A tyrosine on a helix of this bacterial CYTH domain-containing protein marks one end of the site where a 66-residue minibinder is modelled. Beside it lies a hydrophobic patch of leucine and isoleucine, bordered by acidic side chains.

The target sequence: MLTPAKNIEIKAKAHNWTKLQHTVAALSDTPVEVLKQEDIFFPAQTGRLKLRIFDSSYGELIHYERPNVAQTKESSYIISKTNDPISLKITLSNALGVVGVVKKTRLLYFTGQTRIHLDDVVGLGNFLELEYVLKSEEKINIANEIVLDLMRYLEITNNDLINCAYIDLLAAL

The starting binder: MTEAEKIALALAEKFIDVRPLNIEAQALKVKIYGLELGVSSETINRVIDEYVDREGARRFREARRR

Computed backbone of the complex, before any changes:
Amino acid sequence: MLTPAKNIEIKAKAHNWTKLQHTVAALSDTPVEVLKQEDIFFPAQTGRLKLRIFDSSYGELIHYERPNVAQTKESSYIISKTNDPISLKITLSNALGVVGVVKKTRLLYFTGQTRIHLDDVVGLGNFLELEYVLKSEEKINIANEIVLDLMRYLEITNNDLINCAYIDLLAAL
Amino acid sequence: MTEAEKIALALAEKFIDVRPLNIEAQALKVKIYGLELGVSSETINRVIDEYVDREGARRFREARRR
């Protein structure tokens, strides 16, 4: 039985995009990875269901739950990978209908167990996400401390924090 | 030195080069990895401060010689 993966995470509006990229790059353990992502959202009885398409040969069907709060928060998710995301998109769209679509270019960085996302979201602009990946025996308090330290270093203030998903922000336009 | 102090020092030696503009980022990386390895913030911060001061002084002396 697969156990859901869990994160401690924040989402924030990004300011000074070029400086932010340099600041994050200085922390990164790895060269930046550039990801183009098309997220198609479908109706779900609980949480959110989305198909993330990276290219014609790879996608991820993701179910996740996350509280709508503008602070560090725990999310849980399960990912089902597919090598035929185009057919899966059509299948789910025909069967369930589409709630919405989010397209973005993501700059992905890692430091320790933290994923740092710098997102340029079509129709919305620039955002930052910090996602500390919890292991099953991982202490939540350490994760919270690290995310808060990263927020301080990146100069993320409470006013920058976003409590909802990109799809919600797009719907409110 | 305690075992925690040895770990924090090894991380500082791995990530901190007191010459570059990114010393803040390097120190934060030491803290992140130290916390993940079970070292307290207090121990990490103390070892970082001592390491940076010691290495800064050594490099200042070397620069003054030539």
């Amino acid at each position: 039985m697969l156990t859901p993966a869990k994160n401690i995470e924040i989402k924030a509006k990004a300011h000074n995009w070029t400086k932010l990229q340099h600041t994050v790059a200085a922390l990164s353990d790895t060269p930046v990875e550039v990801l183009k992502q098309e997220d198609i959202f479908f109706p779900a009885q609980t949480g959110r269901l989305k198909l993330r398409i990276f290219d014609s040969s790879y996608g991820e069907l993701i179910h996740y739950e996350r509280p709508n709060v503008a602070q560090t928060k725990e999310s849980s998710y399960i990912i089902s990978k597919t090598n035929d995301p185009i057919s899966l998109k059509i299948t789910l769209s025909n069967a369930l209908g589409v709630v919405g679509v989010v397209k973005k270019t993501r700059l992905l960085y890692f430091t320790g167990q933290t994923r740092i996302h710098l997102d340029d979201v079509v129709g919305l602009g620039n955002f930052l996400e910090l996602e500390y990946v919890l292991k099953s025996e991982e202490k939540i308090n350490i994760a919270n401390e690290i995310v808060l330290d990263l927020m301080r270093y990146l100069e993320i203030t409470n006013n920058d924090l976003i409590n909802c998903a990109y799809i919600d922000l797009l719907a409110a336009l | 030195m305690t075992e925690a102090e040895k770990i924090a020092l090894a991380l500082a030696e791995k990530f901190i080069d007191v010459r570059p503009l990114n010393i803040e980022a390097q120190a934060l990386k030491v803290k992140i990895y130290g916390l993940e390895l079970g070292v307290s913030s207090e121990t990490i911060n103390r070892v970082i401060d001592e390491y940076v001061d010691r290495e800064g002084a050594r490099r200042f002396r070397e620069a003054r010689r030539r």

The binder's second helix supplies most of the contacts, including those with that tyrosine, the target's Tyr153. Each variant is built on and compared with the template, the best design so far, and its mutations carry forward only if it improves on that template. Every structure and effect here is a prediction, with no binding measurements behind it.

## Glu24, Lys31 and Leu35

What do Glu24 to Leu, Lys31 to Arg and Leu35 to Phe do together? The binder's Glu24 grazes the target's Tyr153, Lys31 forms salt bridges with target Glu145 and Asp149, and Leu35 rests on target Glu145 and Ile146.

The variant is a poorer predicted binder, with no reliable pose. Arginine keeps the charge, but it and phenylalanine may be too bulky here.

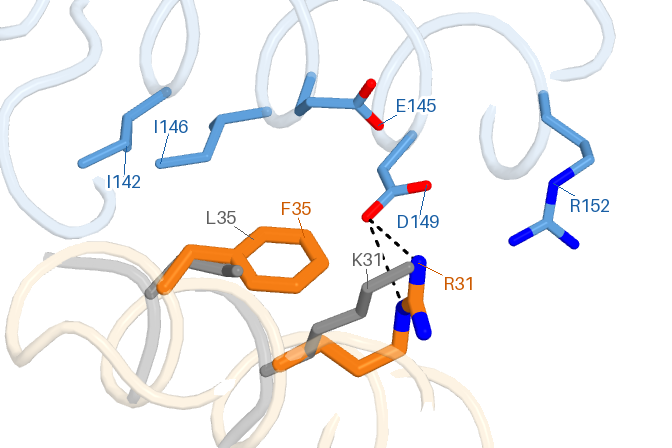
Leu35 to Phe and Lys31 to Arg near target Glu145, Ile146 and Asp149, with old side chains gray, new ones orange and target residues blue. These views use one predicted model apiece and draw its polar contacts as dashes; a bond that most other predictions lack is treated as absent in the text.

## Lys29 and Ile32

How does the helix take Lys29 to Pro with Ile32 to Leu? Lys29 lies against the target's Leu27 and pairs with its Asp29, while Ile32 sits on target Ile146 and Leu150.

Predicted binding is far weaker, and the binder's placement becomes uncertain. Proline is a likely cause, since it removes the charge and cannot donate a helical backbone hydrogen bond, though Leu32 may contribute.

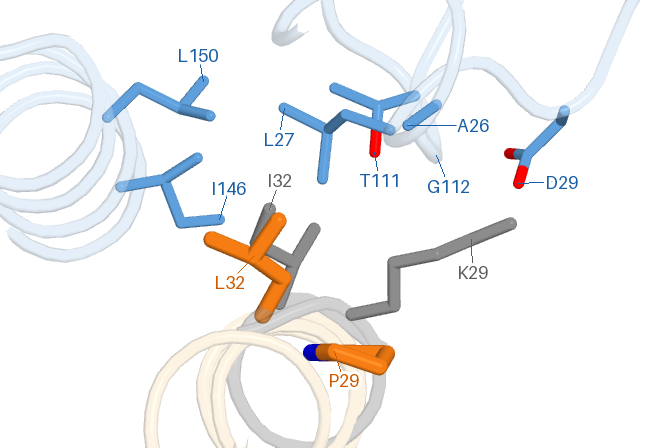
Ile32 to Leu and Lys29 to Pro beside target Leu27, Asp29, Ile146 and Leu150.

## Arg65

Does Arg65 to Asn matter? This arginine, in the binder's fourth helix, has no steady contact with the target.

Predicted binding is essentially unchanged, so the template stays. Asparagine makes no lasting contact either, which probably explains the indifference.

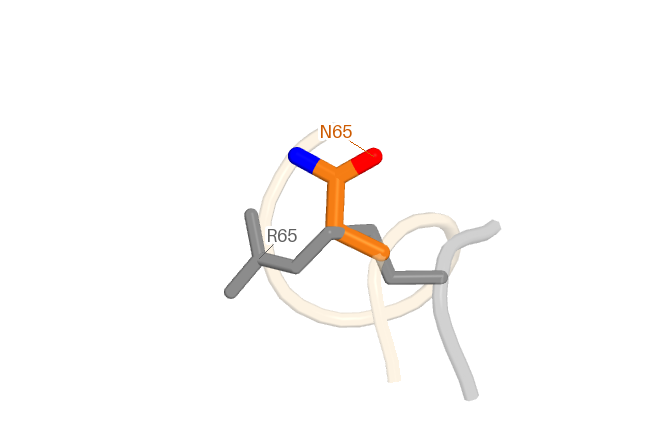
Arg65 to Asn, with the old binder laid onto the new pose and no target residue near enough to draw.

## Ala25, Leu35 and Ser41

What follows from Ala25 to Val, Leu35 to Ala and Ser41 to Asn? Ala25 touches the target's Ala26 and Tyr153, and Leu35 covers its Glu145 and Ile146. Ser41, in the binder's third helix, hydrogen-bonds to that same glutamate.

The combination is computed to be unfavorable and yields no dependable pose. Alanine may leave Ile146 poorly covered, and asparagine may not reproduce serine's hydrogen bond.

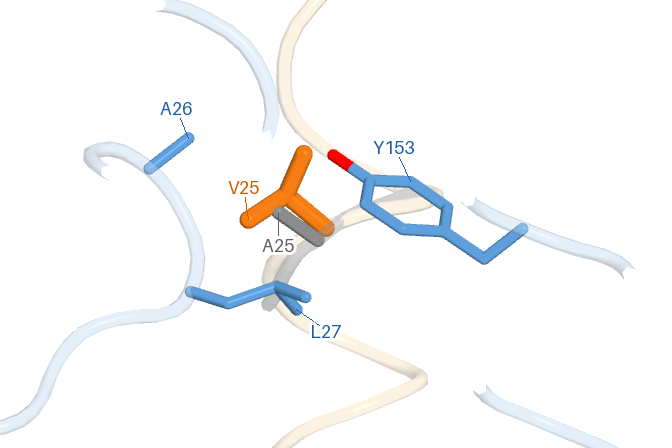
Ala25 to Val, laid onto the earlier pose, near target Ala26, Leu27 and Tyr153.

## Lys29, Ile32 and Leu35

What about Lys29 to Leu, Ile32 to Glu and Leu35 to Val? The lysine pairs with the target's Asp29, and the other two share its Ile146.

A large predicted loss follows, with no clear binding position. The variant gives up a salt bridge and offers a carboxylate to a hydrophobic patch, where shedding water would probably be costly.

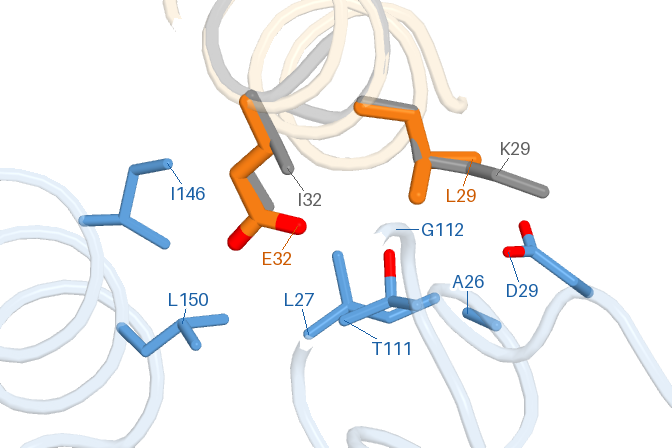
Lys29 to Leu and Ile32 to Glu, laid onto the earlier pose, near target Asp29, Ile146 and Leu150.

## Ala25 and Glu36

How do Ala25 to Tyr and Glu36 to His fare? Ala25 faces the target's Ala26 and Tyr153. Glu36 nestles among target Gly112, Gln113, Tyr132 and Ile146, hydrogen-bonding to Tyr132 and the Gln113 backbone.

The pair is predicted to diminish binding, and the pose is left in doubt. Histidine probably cannot match the carboxylate's hydrogen bonds, though the tyrosine could also fit badly.

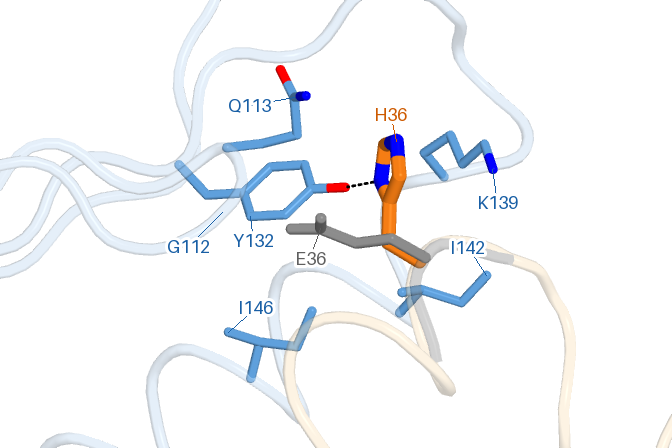
Glu36 to His among target Gly112, Gln113, Tyr132 and Ile146.

## Lys31, Leu35 and Glu36

What if Lys31 to Arg and Leu35 to Phe come with Glu36 to Ile? The original residues span the target's Asp149, Glu145 and Ile146, with Glu36 reaching its Gln113 and Tyr132.

This is a much poorer predicted binder, without a convincing pose. The first two mutations did less harm alongside Glu24 to Leu, which casts suspicion on isoleucine, a side chain unable to hydrogen-bond.

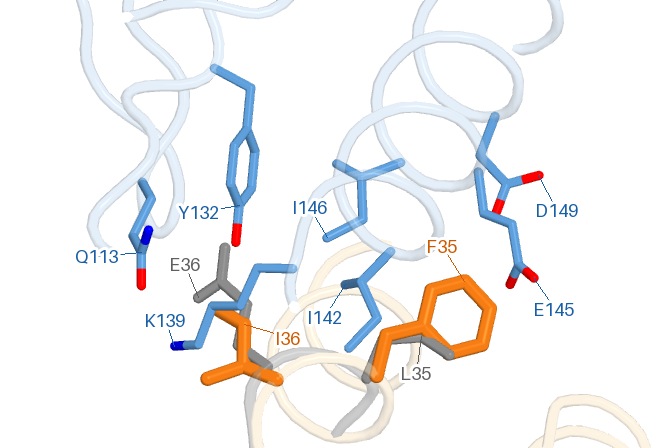
Glu36 to Ile and Leu35 to Phe near target Gln113, Tyr132, Glu145 and Ile146.

## Lys29, Lys31 and Glu36

What is the effect of Lys29 to Asn, Lys31 to Thr and Glu36 to Ile? The lysines pair with the target's Asp29, Glu145 and Asp149, while Glu36 bonds to its Gln113 and Tyr132.

The set is computed to be strongly unfavorable, and no trustworthy complex emerges. Shorter, neutral side chains presumably leave these polar partners unmatched.

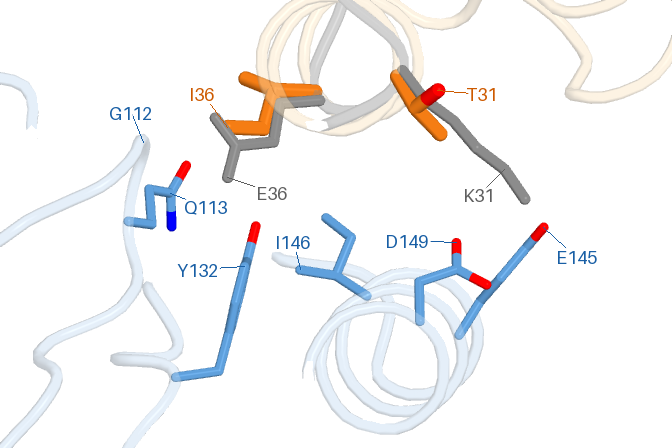
Glu36 to Ile and Lys31 to Thr, laid onto the earlier pose, near target Tyr132, Glu145 and Asp149.

## Ile32 and Ser41

How do the conservative mutations Ile32 to Leu and Ser41 to Thr behave? Ile32 contacts the target's Ile146 and Leu150, and Ser41 bonds to its Glu145.

Predicted binding is weaker, with the pose unresolved. Both keep their chemistry but alter their branching, suggesting that shape matters in at least one position.

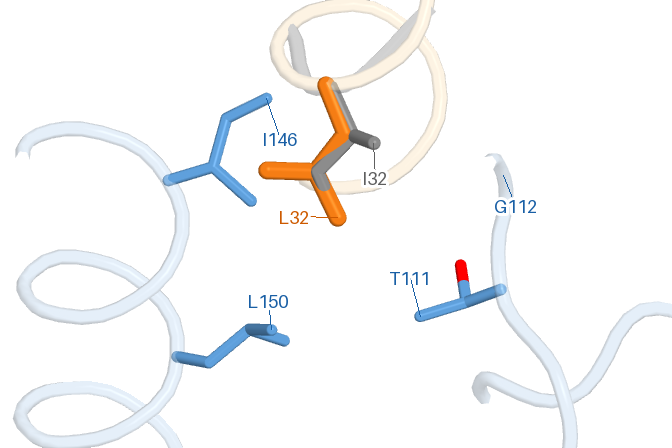
Ile32 to Leu near target Ile146 and Leu150.

## Tyr33 and Glu36

What comes of Tyr33 to Phe and Glu36 to Lys? Tyr33 lies on the target's Gly112 and Asp29, hydrogen-bonding to the latter. Glu36 bonds to target Tyr132 and the Gln113 backbone.

The result is a steep predicted loss and an unreliable pose. Phenylalanine lacks the hydroxyl, and lysine puts a hydrogen-bond donor where an acceptor sat, so both may break polar links.

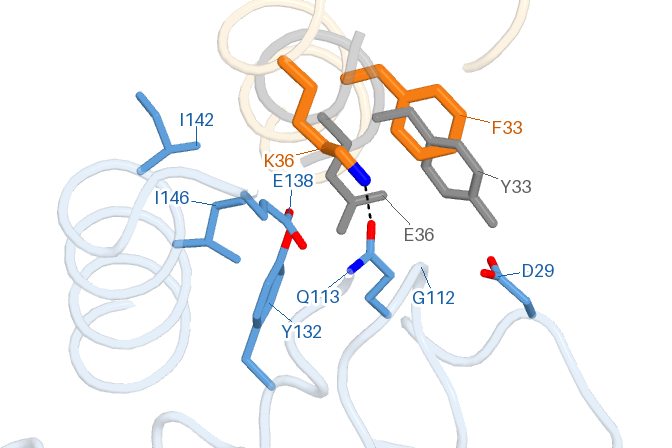
Glu36 to Lys and Tyr33 to Phe near target Asp29, Gly112, Gln113 and Tyr132.

## Gln26, Arg58 and Arg59

Do Gln26 to Met, Arg58 to Pro and Arg59 to Asp make a difference? The glutamine is in the binder's second helix and the arginines in its fourth, all without steady target contacts.

The trio is predicted to boost binding and becomes the template. Met26 just brushes the target's Ala26, while Pro58 and Asp59 find no partner. So little contact hardly explains the gain, and no single mutation can be credited.

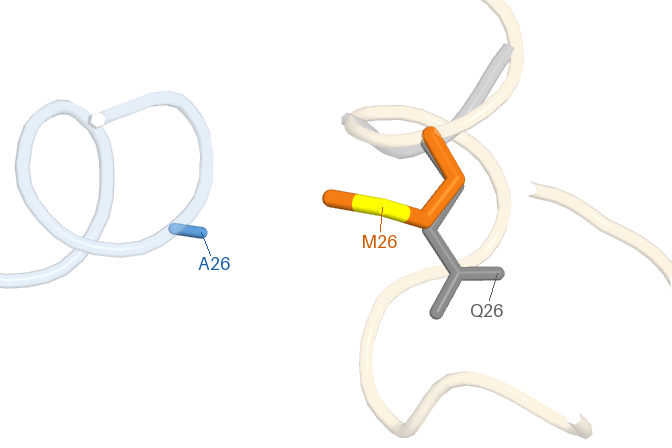
The binder's Gln26 to Met beside the target's Ala26.

## Asn22, Glu24 and Lys31

How does this template respond to Asn22 to Leu, Glu24 to Ala and Lys31 to Tyr? Asn22, in a binder loop, touches the target's Ala26 and hydrogen-bonds to its Tyr153. Glu24 leans on that tyrosine, and Lys31 bridges target Glu145 and Asp149.

Predicted binding is much weaker, and the placement cannot be trusted. Giving up both a hydrogen bond and the salt bridges is a plausible cause.

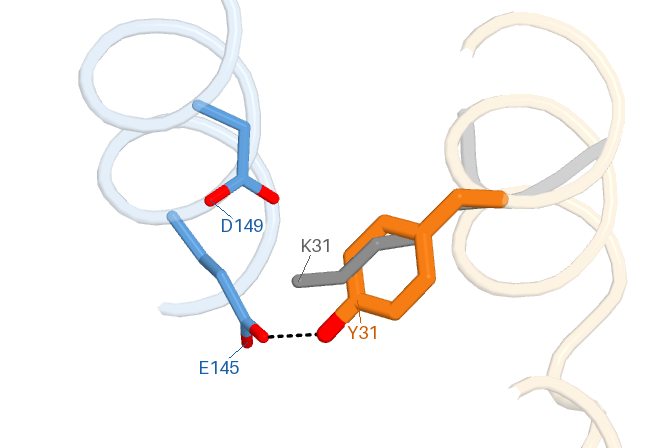
Lys31 to Tyr facing target Glu145 and Asp149.

## Lys31

What does Lys31 to Pro do alone? The lysine reaches from mid-helix to the target's Glu145 and Asp149.

It is computed to be highly unfavorable, leaving no settled pose. Proline removes the charge and probably distorts the helix, and this variant cannot separate those effects.

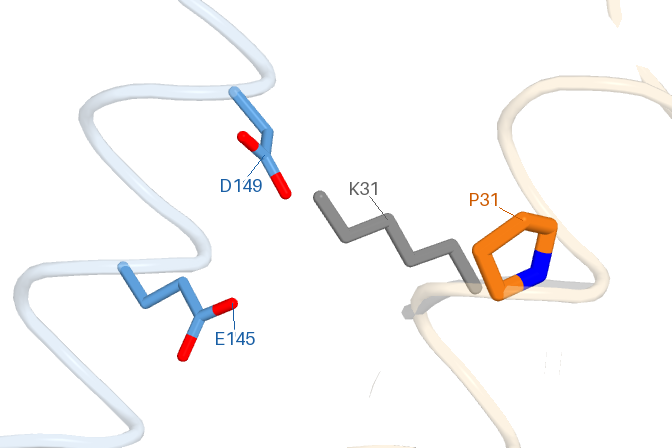
Lys31 to Pro opposite target Glu145 and Asp149.

## Arg19

What happens with Arg19 to Ile? This arginine sits in the loop before the binder's second helix, with no consistent target contact.

The variant is a better predicted binder and takes over as the template. Ile19 skims the target's Ala26, while the binder's Asn22 and Ala25 stop packing there. Lys29 gains a hydrogen bond to target Thr111, so a small adjustment of the helix may matter more than isoleucine's own contact.

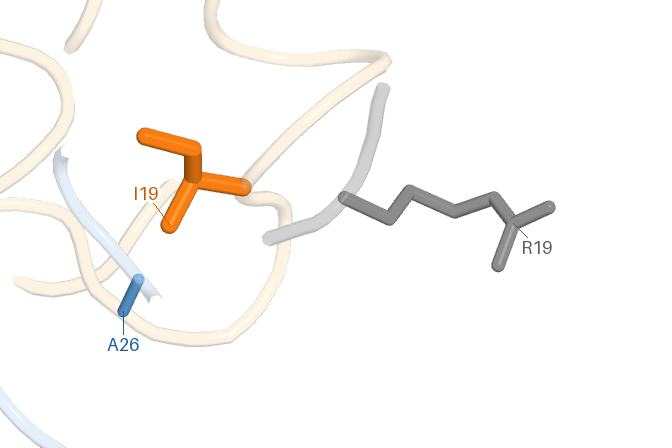
Arg19 to Ile near target Ala26, with the old binder laid onto the new pose.

## Gly34

What does Gly34 to Leu bring? The glycine belongs to the binder's second helix but has no steady hold on the target.

It brings a predicted loss, although leucine makes no lasting contact either. Lys29 trades hydrogen bonds with target Thr111 and the Leu27 backbone for one with the Ser28 backbone. Lys31 stops packing on target Asp149, and Ala25 regains target Ala26. The added bulk may nudge the helix out of position.

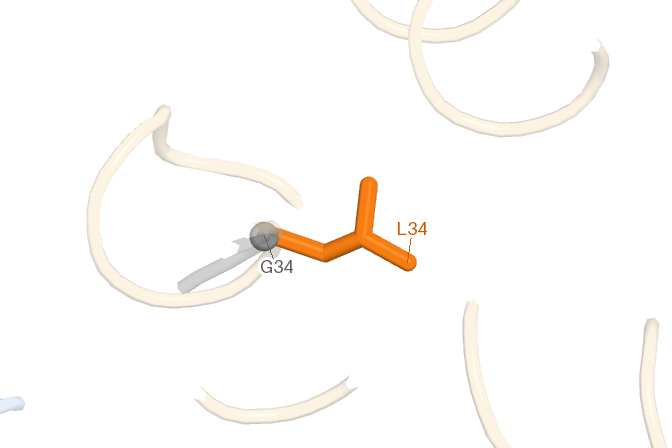
Gly34 to Leu, with no target residue close enough to draw.

## Leu21 and Ala25

How do Leu21 to Asn and Ala25 to Leu compare with the template? Leu21 is a loop residue without a steady partner, and Ala25 now only grazes the target's Leu27 and Tyr153.

A predicted gain makes this the new template. Leu25 packs against target Ala26, Leu27 and Tyr153, while the binder's Leu28 and Lys29 give up their packing on Leu27. Asn21 has no stable contact, so better hydrophobic filling by Leu25 is the likelier reason, though unproven. Valine and tyrosine here accompanied losses, but came with other interface mutations.

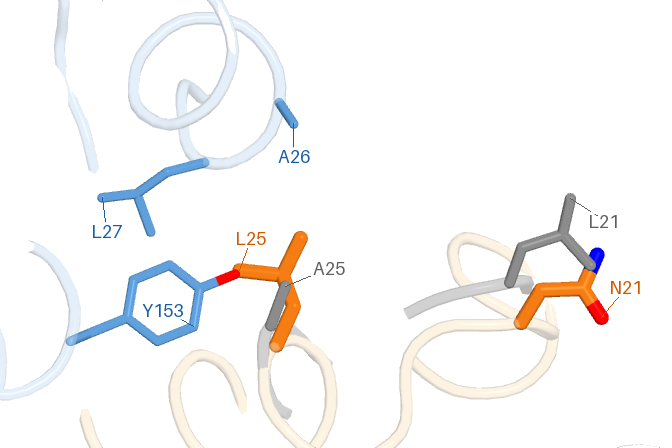
Ala25 to Leu and Leu21 to Asn, with target Ala26, Leu27 and Tyr153.

## Asp17 and Ile48

Do Asp17 to Asn and Ile48 to Thr affect the complex? They lie in the binder's first and third helices, neither in regular contact with the target.

The effect is computed to be about neutral, and the mutations are not kept. The replacements also stay off the interface, which probably accounts for this.

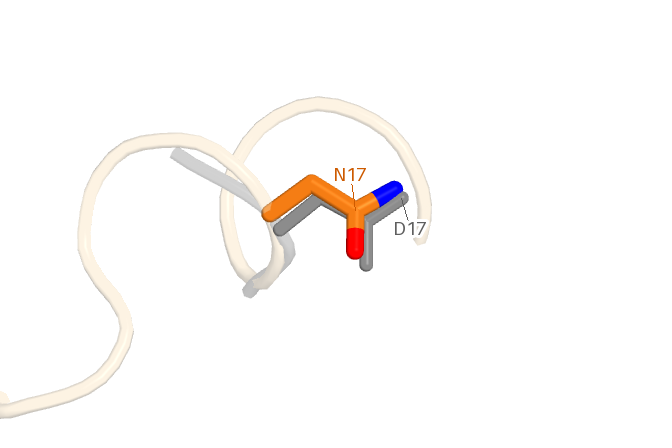
Asp17 to Asn, with no target residue within drawing range.

## Ala8 and Gly34

What happens when Ala8 to Val joins Gly34 to Leu? Neither the alanine, in the binder's first helix, nor the glycine makes steady target contact.

Predicted binding is far weaker. The new side chains find no partners, but the pose shifts: Lys29 loses its hydrogen bond to target Thr111, and Tyr33 loses its bond to target Asp29 and its packing on Gly112. Valine may compound the trouble seen with Leu34 alone by crowding the binder's fold, although the template has also changed.

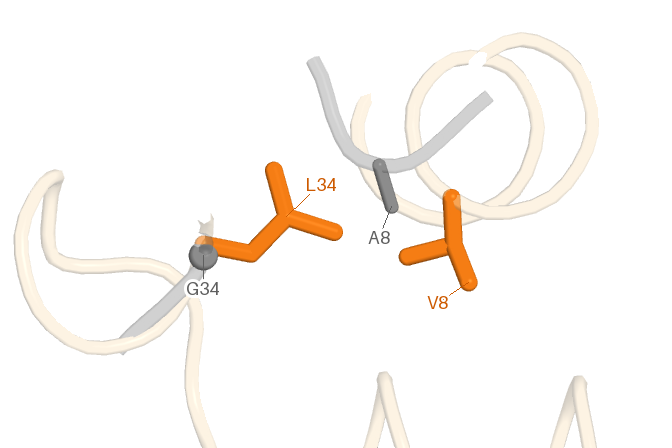
Ala8 to Val and Gly34 to Leu, with no target residue near enough to show.

## Ile32 and Leu35

How does the hydrophobic patch receive Ile32 to Tyr and Leu35 to Met? Ile32 covers the target's Ile146 and Leu150, and Leu35 its Glu145 and Ile146.

The pair is predicted to diminish binding sharply, with no credible pose. Tyrosine may be too large for this spot, and flexible methionine may fit less snugly than leucine.

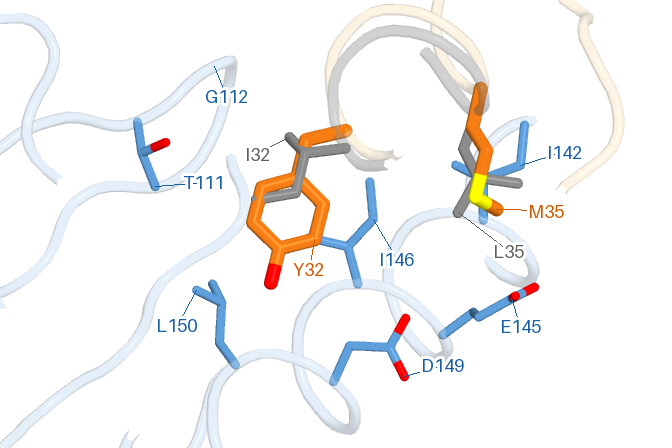
Ile32 to Tyr and Leu35 to Met near target Glu145, Ile146 and Leu150.

## What the target asks of a binder

The best design carries Arg19 to Ile, Leu21 to Asn, Ala25 to Leu, Gln26 to Met, Arg58 to Pro and Arg59 to Asp. It is a far better predicted binder than the start, with a confidently modelled interface.

Its sequence: MTEAEKIALALAEKFIDVIPNNIELMALKVKIYGLELGVSSETINRVIDEYVDREGAPDFREARRR

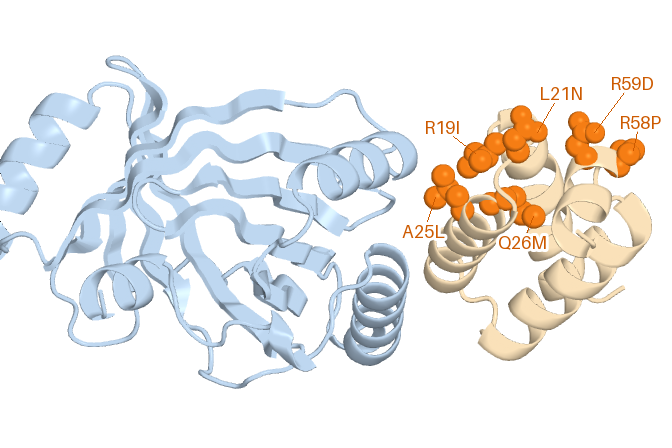
The final complex, with the target pale blue, the binder pale orange and side chains that differ from the start as orange spheres.

The predictions favor a helix with aliphatic side chains along its contact face: Ile32 and Leu35 over the target's Ile146, and Leu25 and Leu28 against its Tyr153. The gains came from mutations at or beyond the edge of the interface, including hydrophobic residues near target Ala26.

Around this core, they favor matched polar partners. The binder's Lys29 and Tyr33 engage target Asp29, Lys31 pairs with target Glu145 and Asp149, and Ser41 supplies a hydroxyl for Glu145. Glu36 offers a carboxylate to target Tyr132 and the Gln113 backbone.

They disfavor proline in the contact helix, leucine in place of Gly34, and removing those polar partners. Every variant that altered Ile32, Leu35 or Glu36 was also a predicted loss, though each carried several mutations, so the case for keeping these residues is strongest as a group.